# Nanobody substitutions against a CGNR zinc finger protein

The target was a zinc finger CGNR domain-containing protein from Actinomycetes.

Target sequence: MTTPIEVMPVAELVDLVNRWGTLPSELDGRRPAAGDHPLRALADELHPVFAASDDGTRATLVTGLLKAAGVRPALADRGGALHDSWTVEDPDQSARASAALTLRHHLAEHPGRIGVCADQQCADVYVDASPAGRRRFCCITCQNRSRAAAFRRRKQMG

Starting nanobody, numbered sequentially along its chain: EVQLVESGGGLVQPGGSLRLSCAASGRWIATLVMAWYRQAPGKGRELVAGIVYGVYKDYADSVKGRFTISRDNAKNTLYLQMNSLRPEDTAVYYCAALDLHGFVPDFEDLINADYWGQGTLVTVSS

This is the structural model for those sequences.
């Protein structure tokens, strides 16, 4: 028996990783309740994909997640029209499958367009939708904080 | 502000099926944690099913295997497919939503949700 998978939008994936992951910042009080939770385990599996230094490593990690989840391609017939679909046999693997498929699709279409915030107080992940592909921060607040701290360190060292 | 409007309730015989819809407006449902609750006459509201991220779902024990929660982001709509209906399923069914930012991962916490629909009546009677 197989379970069809909704492939979550990339914005939801980013929220999952940042809200539930062990490494992302606590600065905004975004932490869920303490204790073990399947979403924390999944978020921590996903964070290394964003943190990887190159797309070759990302491809290896995403492929491993797809394999671990047991993702199978399929065709669905909906009123005589065939559609691509994705399935898993274990429903408990649905979230891992959805996340891996989201990353697979995104990276294939937008190589190099993910990362971890460059601010030293933040480990949030992001998707780079900027025209030049040069985003290094999860938000403008982290960018401003990082630049202000770097300016202060140079002055104090000088 | 989020507005939730349920539809699809009605009278059905035991063993029958209904599909409830909850149309959301004001925000994309992908920014929300959503659930179905129900309230039988003279009883409090109880969780039926919850969903977040489209794929992380939980169900009340009394409905597992019979009900399926799902969503359609393009239509901004939450669904509850109810199969093998029983007289005990008779209740007003409510759609509830909470901002994803404030989510603690126990769908029972959506009893305190910020947004509720008006409810749709399901009557299972022979």
């Amino acid at each position: 028996m197989t379970t069809p998978i909704e492939v979550m939008p990339v914005a939801e994936l980013v929220d999952l990783v940042n809200r539930w992951g062990t490494l992302p910042s606590e600065l905004d009080g975004r932490r869920p309740a303490a204790g073990d939770h399947p979403l924390r385990a999944l978020a921590d599996e996903l964070h290394p994909v964003f943190a990887a230094s190159d797309d070759g490593t990302r491809a290896t990690l995403v492929t491993g997640l797809l394999k671990a989840a047991g993702v199978r391609p399929a065709l669905a017939d909906r009123g005589g029209a065939l559609h691509d679909s994705w399935t898993v046999e274990d429903p408990d693997q649905s979230a891992r499958a959805s996340a891996a498929l989201t990353l697979r699709h995104h990276l294939a279409e937008h190589p190099g367009r993910i990362g971890v915030c460059a601010d030293q107080q933040c480990a949030d992940v992001y998707v780079d939708a900027s025209p030049a592909g040069r985003r290094r921060f999860c938000c403008i607040t982290c960018q401003n904080r990082s630049r202000a701290a770097a300016f202060r360190r140079r002055k104090q060292m000088g | 502000e989020v507005q939730l409007v349920e539809s699809g309730g009605g009278l059905v015989q035991p063993g029958g099926s209904l599909r409830l819809s909850c149309a959301a407006s004001g925000r994309w449902i992908a920014t929300l944690v959503m659930a179905w609750y129900r309230q039988a006459p003279g009883k409090g509201r109880e969780l039926v099913a919850g969903i977040v991220y489209g794929v992380y779902k939980d169900y009340a024990d009394s409905v597992k295997g019979r009900f399926t929660i799902s969503r359609d982001n393009a239509k901004n709509t939450l669904y509850l497919q109810m199969n093998s209906l029983r007289p005990e399923d008779t209740a007003v069914y409510y759609c509830a939503a909470l901002d994803l930012h404030g989510f603690v991962p126990d769908f029972e916490d959506l009893i305190n949700a910020d947004y509720w629909g008006q409810g749709t009546l399901v009557t299972v009677s022979s």

All structures and binding outcomes here were predicted by computer, not measured.

## Tyrosine 53 to phenylalanine

Changing the binder's tyrosine 53 to phenylalanine, in CDR2, was predicted to impair binding relative to the starting design, which served as the reference. Tyr53 lay against target Met8, Glu12, Leu16 and Leu39 and hydrogen-bonded to Asp15. Phenylalanine kept the ring without its hydroxyl, suggesting that the bond to Asp15 mattered, although the variant could not be placed reliably on the target.

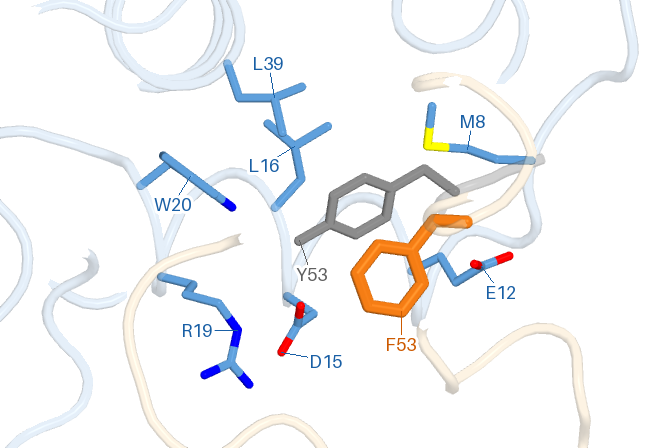
Tyrosine 53 (gray) to phenylalanine (orange), overlaid on the reference pose, with target residues including Met8, Asp15 and Leu16 in blue. These views use one predicted model apiece and draw its polar contacts as dashes; the description keeps to bonds found in a majority of the models.

## Glycine 54 to asparagine

The CDR2 substitution of glycine 54 to asparagine was predicted to be deleterious. Gly54 only grazed target Glu6 and Glu12, and the new contacts were uncertain. There may have been little room for a side chain, or the loop may have needed backbone angles that glycine adopts most easily.

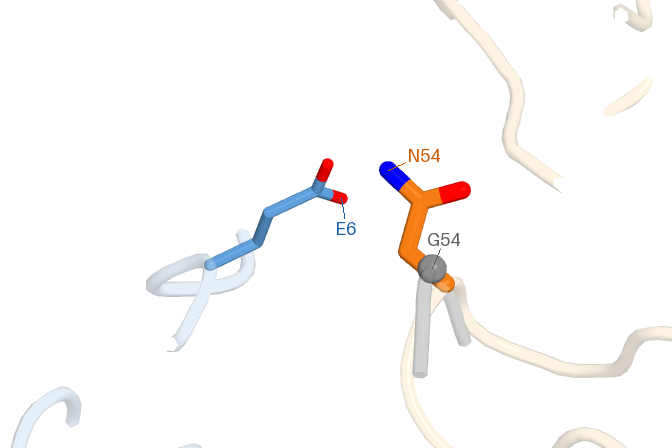
Glycine 54 to asparagine, beside target Glu6.

## Tyrosine 53 to isoleucine and proline 105 to arginine

Predicted affinity decreased when tyrosine 53 to isoleucine was combined with proline 105 to arginine in CDR3. In the reference, Tyr53 covered a largely hydrophobic patch and Pro105 rested on target Trp20. Both rings were removed and a charge added, but no dependable pose emerged, and neither substitution could be blamed individually.

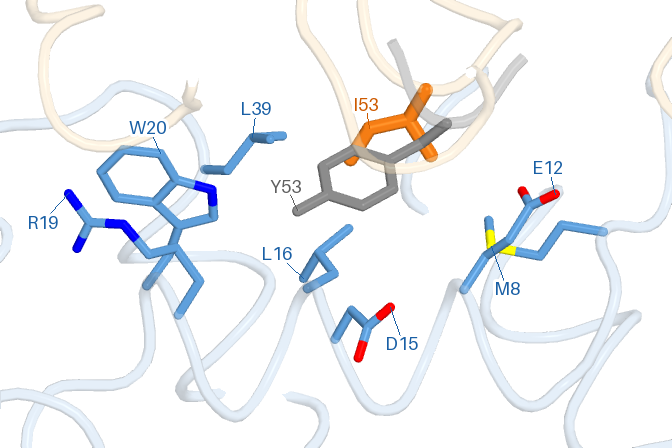
Tyrosine 53 to isoleucine, with target Met8, Asp15, Leu16 and Leu39.

## Alanine 30 to lysine and glycine 54 to tyrosine

Together, alanine 30 to lysine in CDR1 and glycine 54 to tyrosine were predicted to be harmful. Both original residues were small and lay near target Glu12. Lysine might have complemented that acid, but added bulk at either site could have outweighed any attraction. The variant's placement was too uncertain to tell.

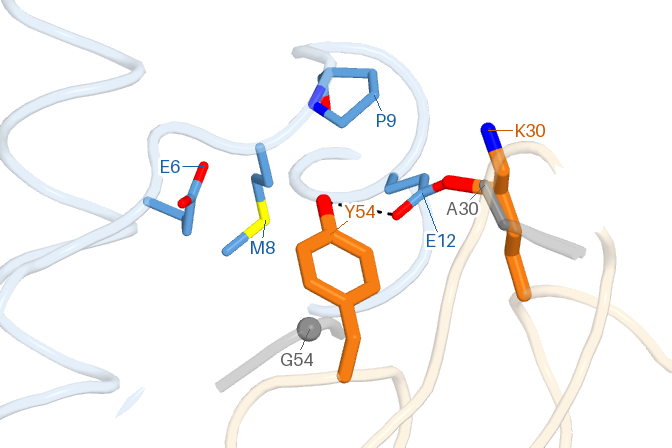
Alanine 30 to lysine and glycine 54 to tyrosine, with target Glu6, Met8, Pro9 and Glu12.

## Tyrosine 56 to tryptophan

Enlarging tyrosine 56 to tryptophan, in CDR2, was predicted to impair binding. Tyr56 hydrogen-bonded to target His37 and leaned against both His37 and Leu39. Tryptophan's contacts could not be assigned, but its larger ring system, lacking the hydroxyl, plausibly fitted this surface less well.

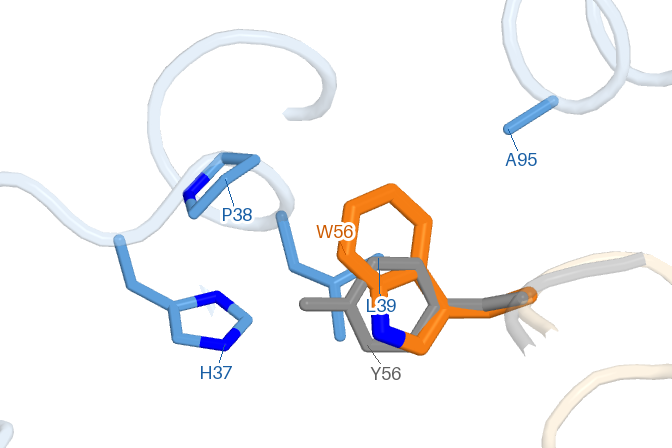
Tyrosine 56 to tryptophan, with target His37, Pro38, Leu39 and Ala95.

## Alanine 30 to serine and glycine 54 to aspartate

Pairing alanine 30 to serine with glycine 54 to aspartate was predicted to be deleterious. Ala30 had touched target Glu12, while Gly54 had brushed Glu6 and Glu12. Aspartate could have been repelled by these acids, though this variant gave no trustworthy structure and did not separate the substitutions.

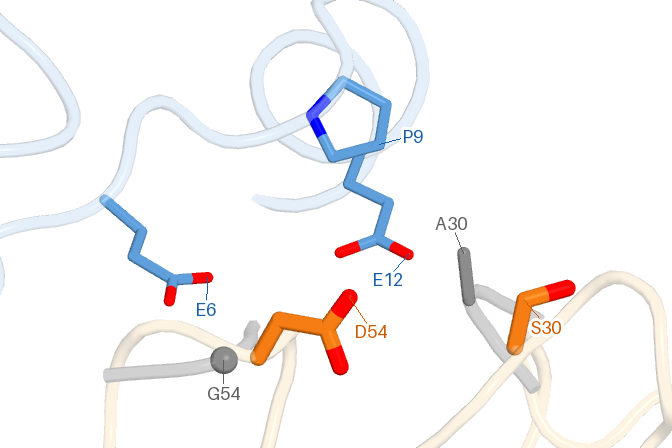
Alanine 30 to serine and glycine 54 to aspartate, with target Glu6, Pro9 and Glu12.

## Tyrosine 53 to methionine and leucine 100 to histidine

With tyrosine 53 changed to methionine and CDR3 leucine 100 to histidine, predicted affinity decreased. Both original residues contacted target Asp15, and the Leu100 backbone hydrogen-bonded to target Arg19. Methionine lacked tyrosine's ring and hydroxyl, while histidine made a nonpolar position polar. Either could have contributed, and the new arrangement remained unclear.

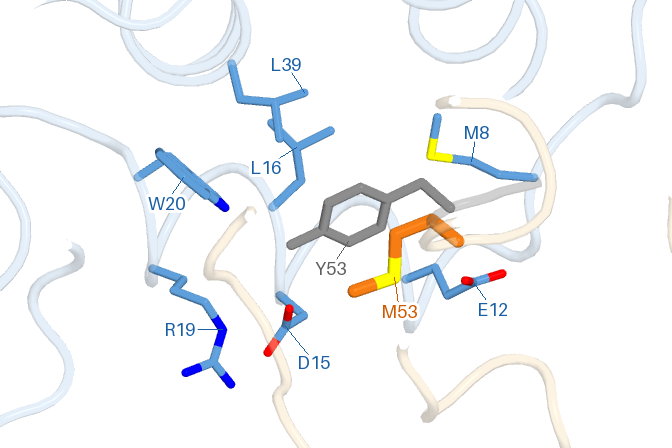
Tyrosine 53 to methionine, overlaid on the reference pose, with target Met8, Asp15 and Leu16.

## Valine 55 to arginine and tyrosine 56 to leucine

The CDR2 pair of valine 55 to arginine and tyrosine 56 to leucine was predicted to be harmful. Val55 had nestled against target Glu6, Ser94, Ala95 and Ser98, where a long, charged side chain may have fitted poorly. Leucine could not reproduce the Tyr56 hydrogen bond to target His37. Without a reliable pose, both explanations stayed tentative.

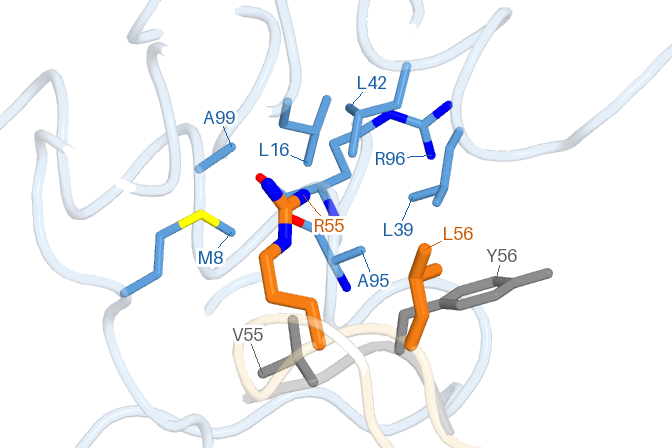
Valine 55 to arginine and tyrosine 56 to leucine, overlaid on the reference pose, with target Met8, Leu39 and Ala95.

## Tyrosine 53 to valine

Shortening tyrosine 53 to valine was predicted to impair binding. Its contacts were undetermined, but valine probably could not span the patch from target Met8 to Leu39, and it offered Asp15 no hydroxyl. As with phenylalanine, hydrophobicity alone appeared insufficient.

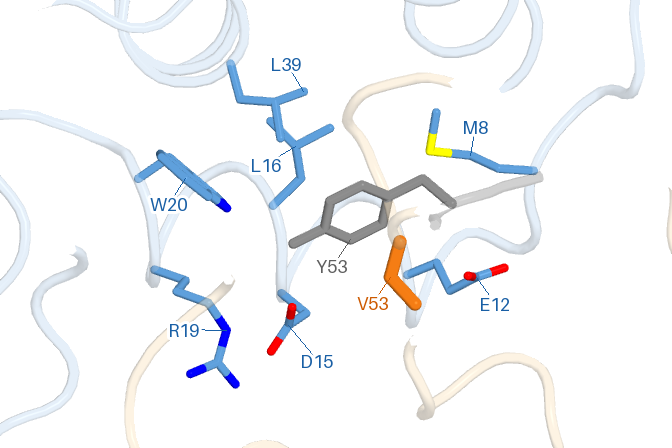
Tyrosine 53 to valine, overlaid on the reference pose, with target Met8, Asp15 and Leu39.

## Glycine 54 to aspartate

On its own, glycine 54 to aspartate was predicted to be deleterious, so the earlier pair's result did not require Ser30 as an explanation. No convincing pose was obtained. Repulsion from target Glu6 and Glu12 was possible, but uncharged asparagine had also fared poorly, pointing toward size or backbone shape.

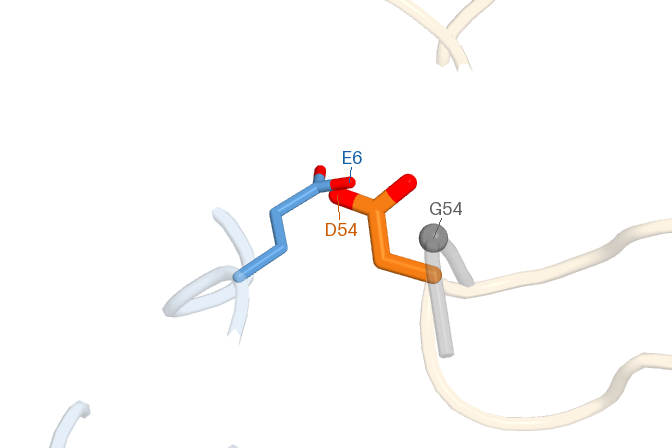
Glycine 54 to aspartate, overlaid on the reference pose, beside target Glu6.

## Alanine 30 to leucine

Changing alanine 30 to leucine decreased predicted affinity. Alanine had sat against target Glu12, and a bulky hydrophobic group may have crowded that acid or shielded it from water. Leucine's position could not be established, and the starting design remained the reference.

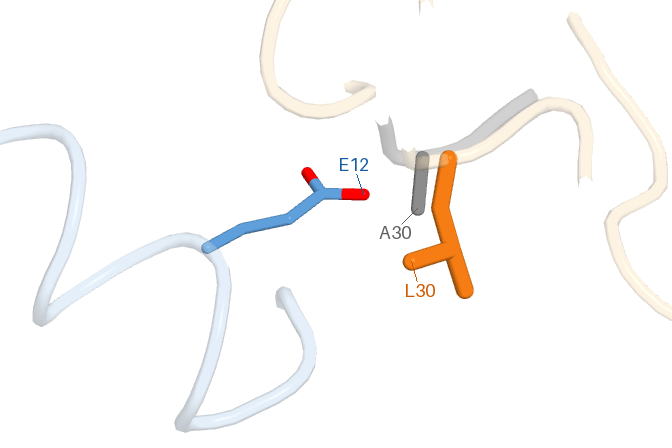
Alanine 30 to leucine, beside target Glu12.

## Alanine 30 to serine

Alanine 30 to serine alone was predicted to improve binding, and this variant became the reference. Ser30 kept the contact with target Glu12, while the binder's Leu100 lost its backbone hydrogen bond to target Arg19. These contacts did not explain the gain, though a small polar residue may have suited the acidic neighbor better.

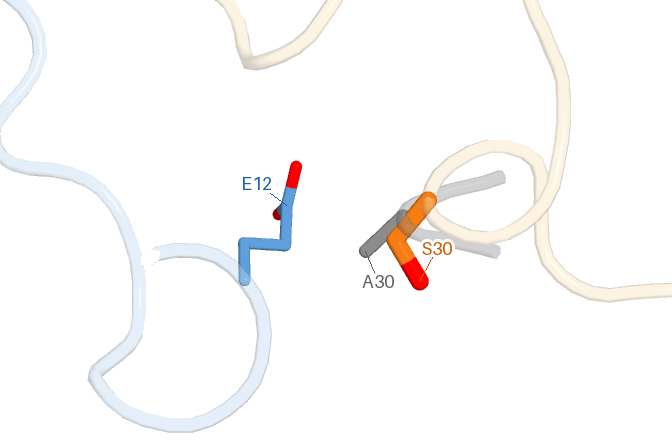
Alanine 30 to serine, beside target Glu12.

## Glycine 54 to serine

In the Ser30 reference, glycine 54 to serine was predicted to be harmful. Gly54 had only skimmed target Glu6, and the variant could not be positioned with certainty. That even a small, uncharged side chain was disfavored suggested a need for glycine's compactness or backbone freedom.

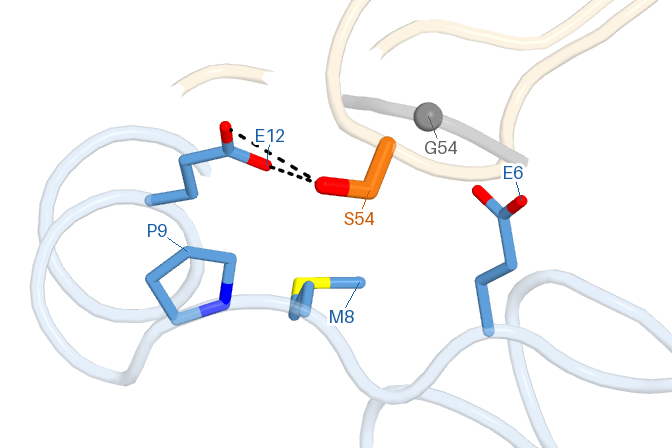
Glycine 54 to serine, with target Glu6, Met8, Pro9 and Glu12.

## Histidine 101 to glutamine

The CDR3 substitution of histidine 101 to glutamine was predicted to be neutral and was not kept. His101 lay against target Arg19 and hydrogen-bonded to it, whereas Gln101 scarcely reached it. The backbone hydrogen bond from binder Pro105 to target His37 also disappeared. These interactions apparently contributed little net benefit in this setting.

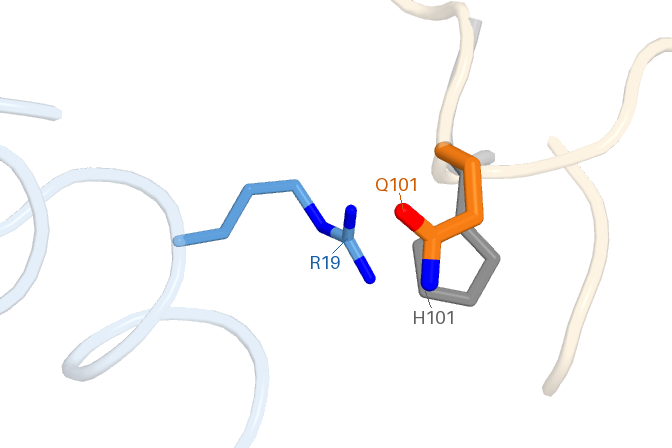
Histidine 101 to glutamine, beside target Arg19.

## Proline 105 to glycine

Predicted affinity increased greatly on changing proline 105 to glycine, which joined Ser30 in the reference. Pro105 had pressed against target Trp20, Ala34 and His37, but glycine retained only the backbone hydrogen bond to His37.

Contacts shifted elsewhere too. Binder Tyr56 gained contact with target Pro38, binder Val104 met target Pro32, and binder His101 exchanged a hydrogen bond to target Arg19 for one to Asp15. Binder Val55 left target Ser94, and framework Arg71 lost its salt bridge to target Glu6. Removing proline's rigid ring plausibly let CDR3, and the nanobody with it, settle into a better fit.

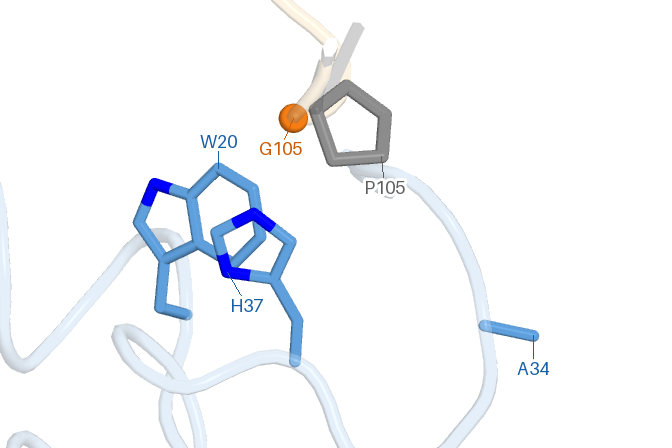
Proline 105 to glycine, with target Trp20, Ala34 and His37.

## Histidine 101 to aspartate and valine 104 to glycine

Histidine 101 to aspartate with valine 104 to glycine was predicted to be beneficial, and both were carried forward. His101 had hydrogen-bonded to target Asp15 and met Arg19 through packing and a backbone hydrogen bond. Asp101 instead formed a salt bridge with Arg19, against which binder Leu100 now rested. Gly104 gave up valine's contact with target Pro32 and only brushed Trp20 and Ala34. Charge pairing, loop flexibility or both could have helped, since neither substitution was tested alone.

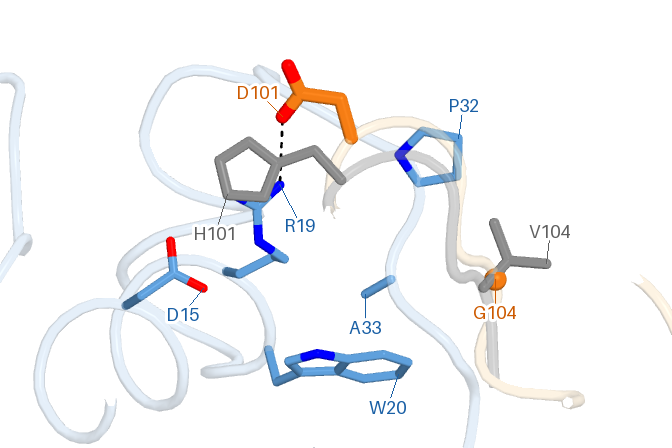
Histidine 101 to aspartate and valine 104 to glycine, with target Asp15, Arg19, Trp20 and Pro32.

## What the predictions favored

The best design carried Ser30, Asp101, Gly104 and Gly105. It was predicted to bind far better than the starting nanobody, with a confidently modelled interface.

Final sequence: EVQLVESGGGLVQPGGSLRLSCAASGRWISTLVMAWYRQAPGKGRELVAGIVYGVYKDYADSVKGRFTISRDNAKNTLYLQMNSLRPEDTAVYYCAALDLDGFGGDFEDLINADYWGQGTLVTVSS

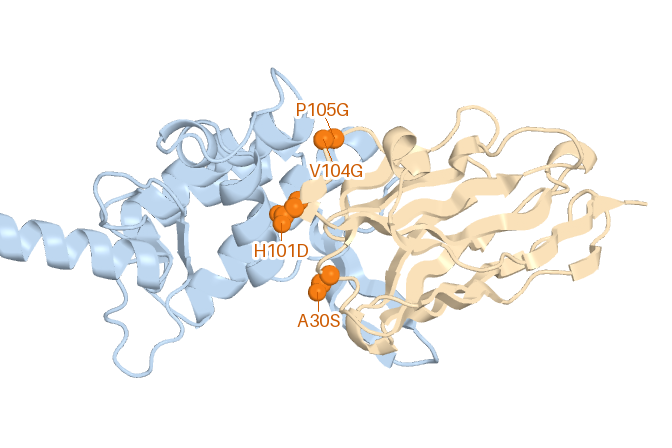
The final complex, with the target pale blue, the binder pale orange and side chains differing from the start as orange spheres.

In CDR2, the predictions favored tyrosine at position 53, with its ring on the patch of target Met8, Leu16, Trp20 and Leu39 and a hydrogen bond to Asp15. Glycine was preferred at 54 and tyrosine at 56, the latter against target His37, Pro38 and Leu39. Compact Val55, never varied alone, met target Glu6, Ala95 and Ser98. Target Glu12 was best matched by a small polar residue at binder position 30, and also formed a salt bridge with framework Arg71 and a hydrogen bond with framework Asn73.

In CDR3, the predictions favored glycine over proline at 105, with its backbone bonded to target His37. They also favored aspartate at 101, facing target Arg19, in combination with glycine at 104. Binder Leu100 and Phe103 supplied nonpolar contacts to target Arg19 and Trp20, respectively. The changes to avoid, by these predictions, were replacing Tyr53 or Tyr56, adding a side chain at 54 and placing bulk at 30.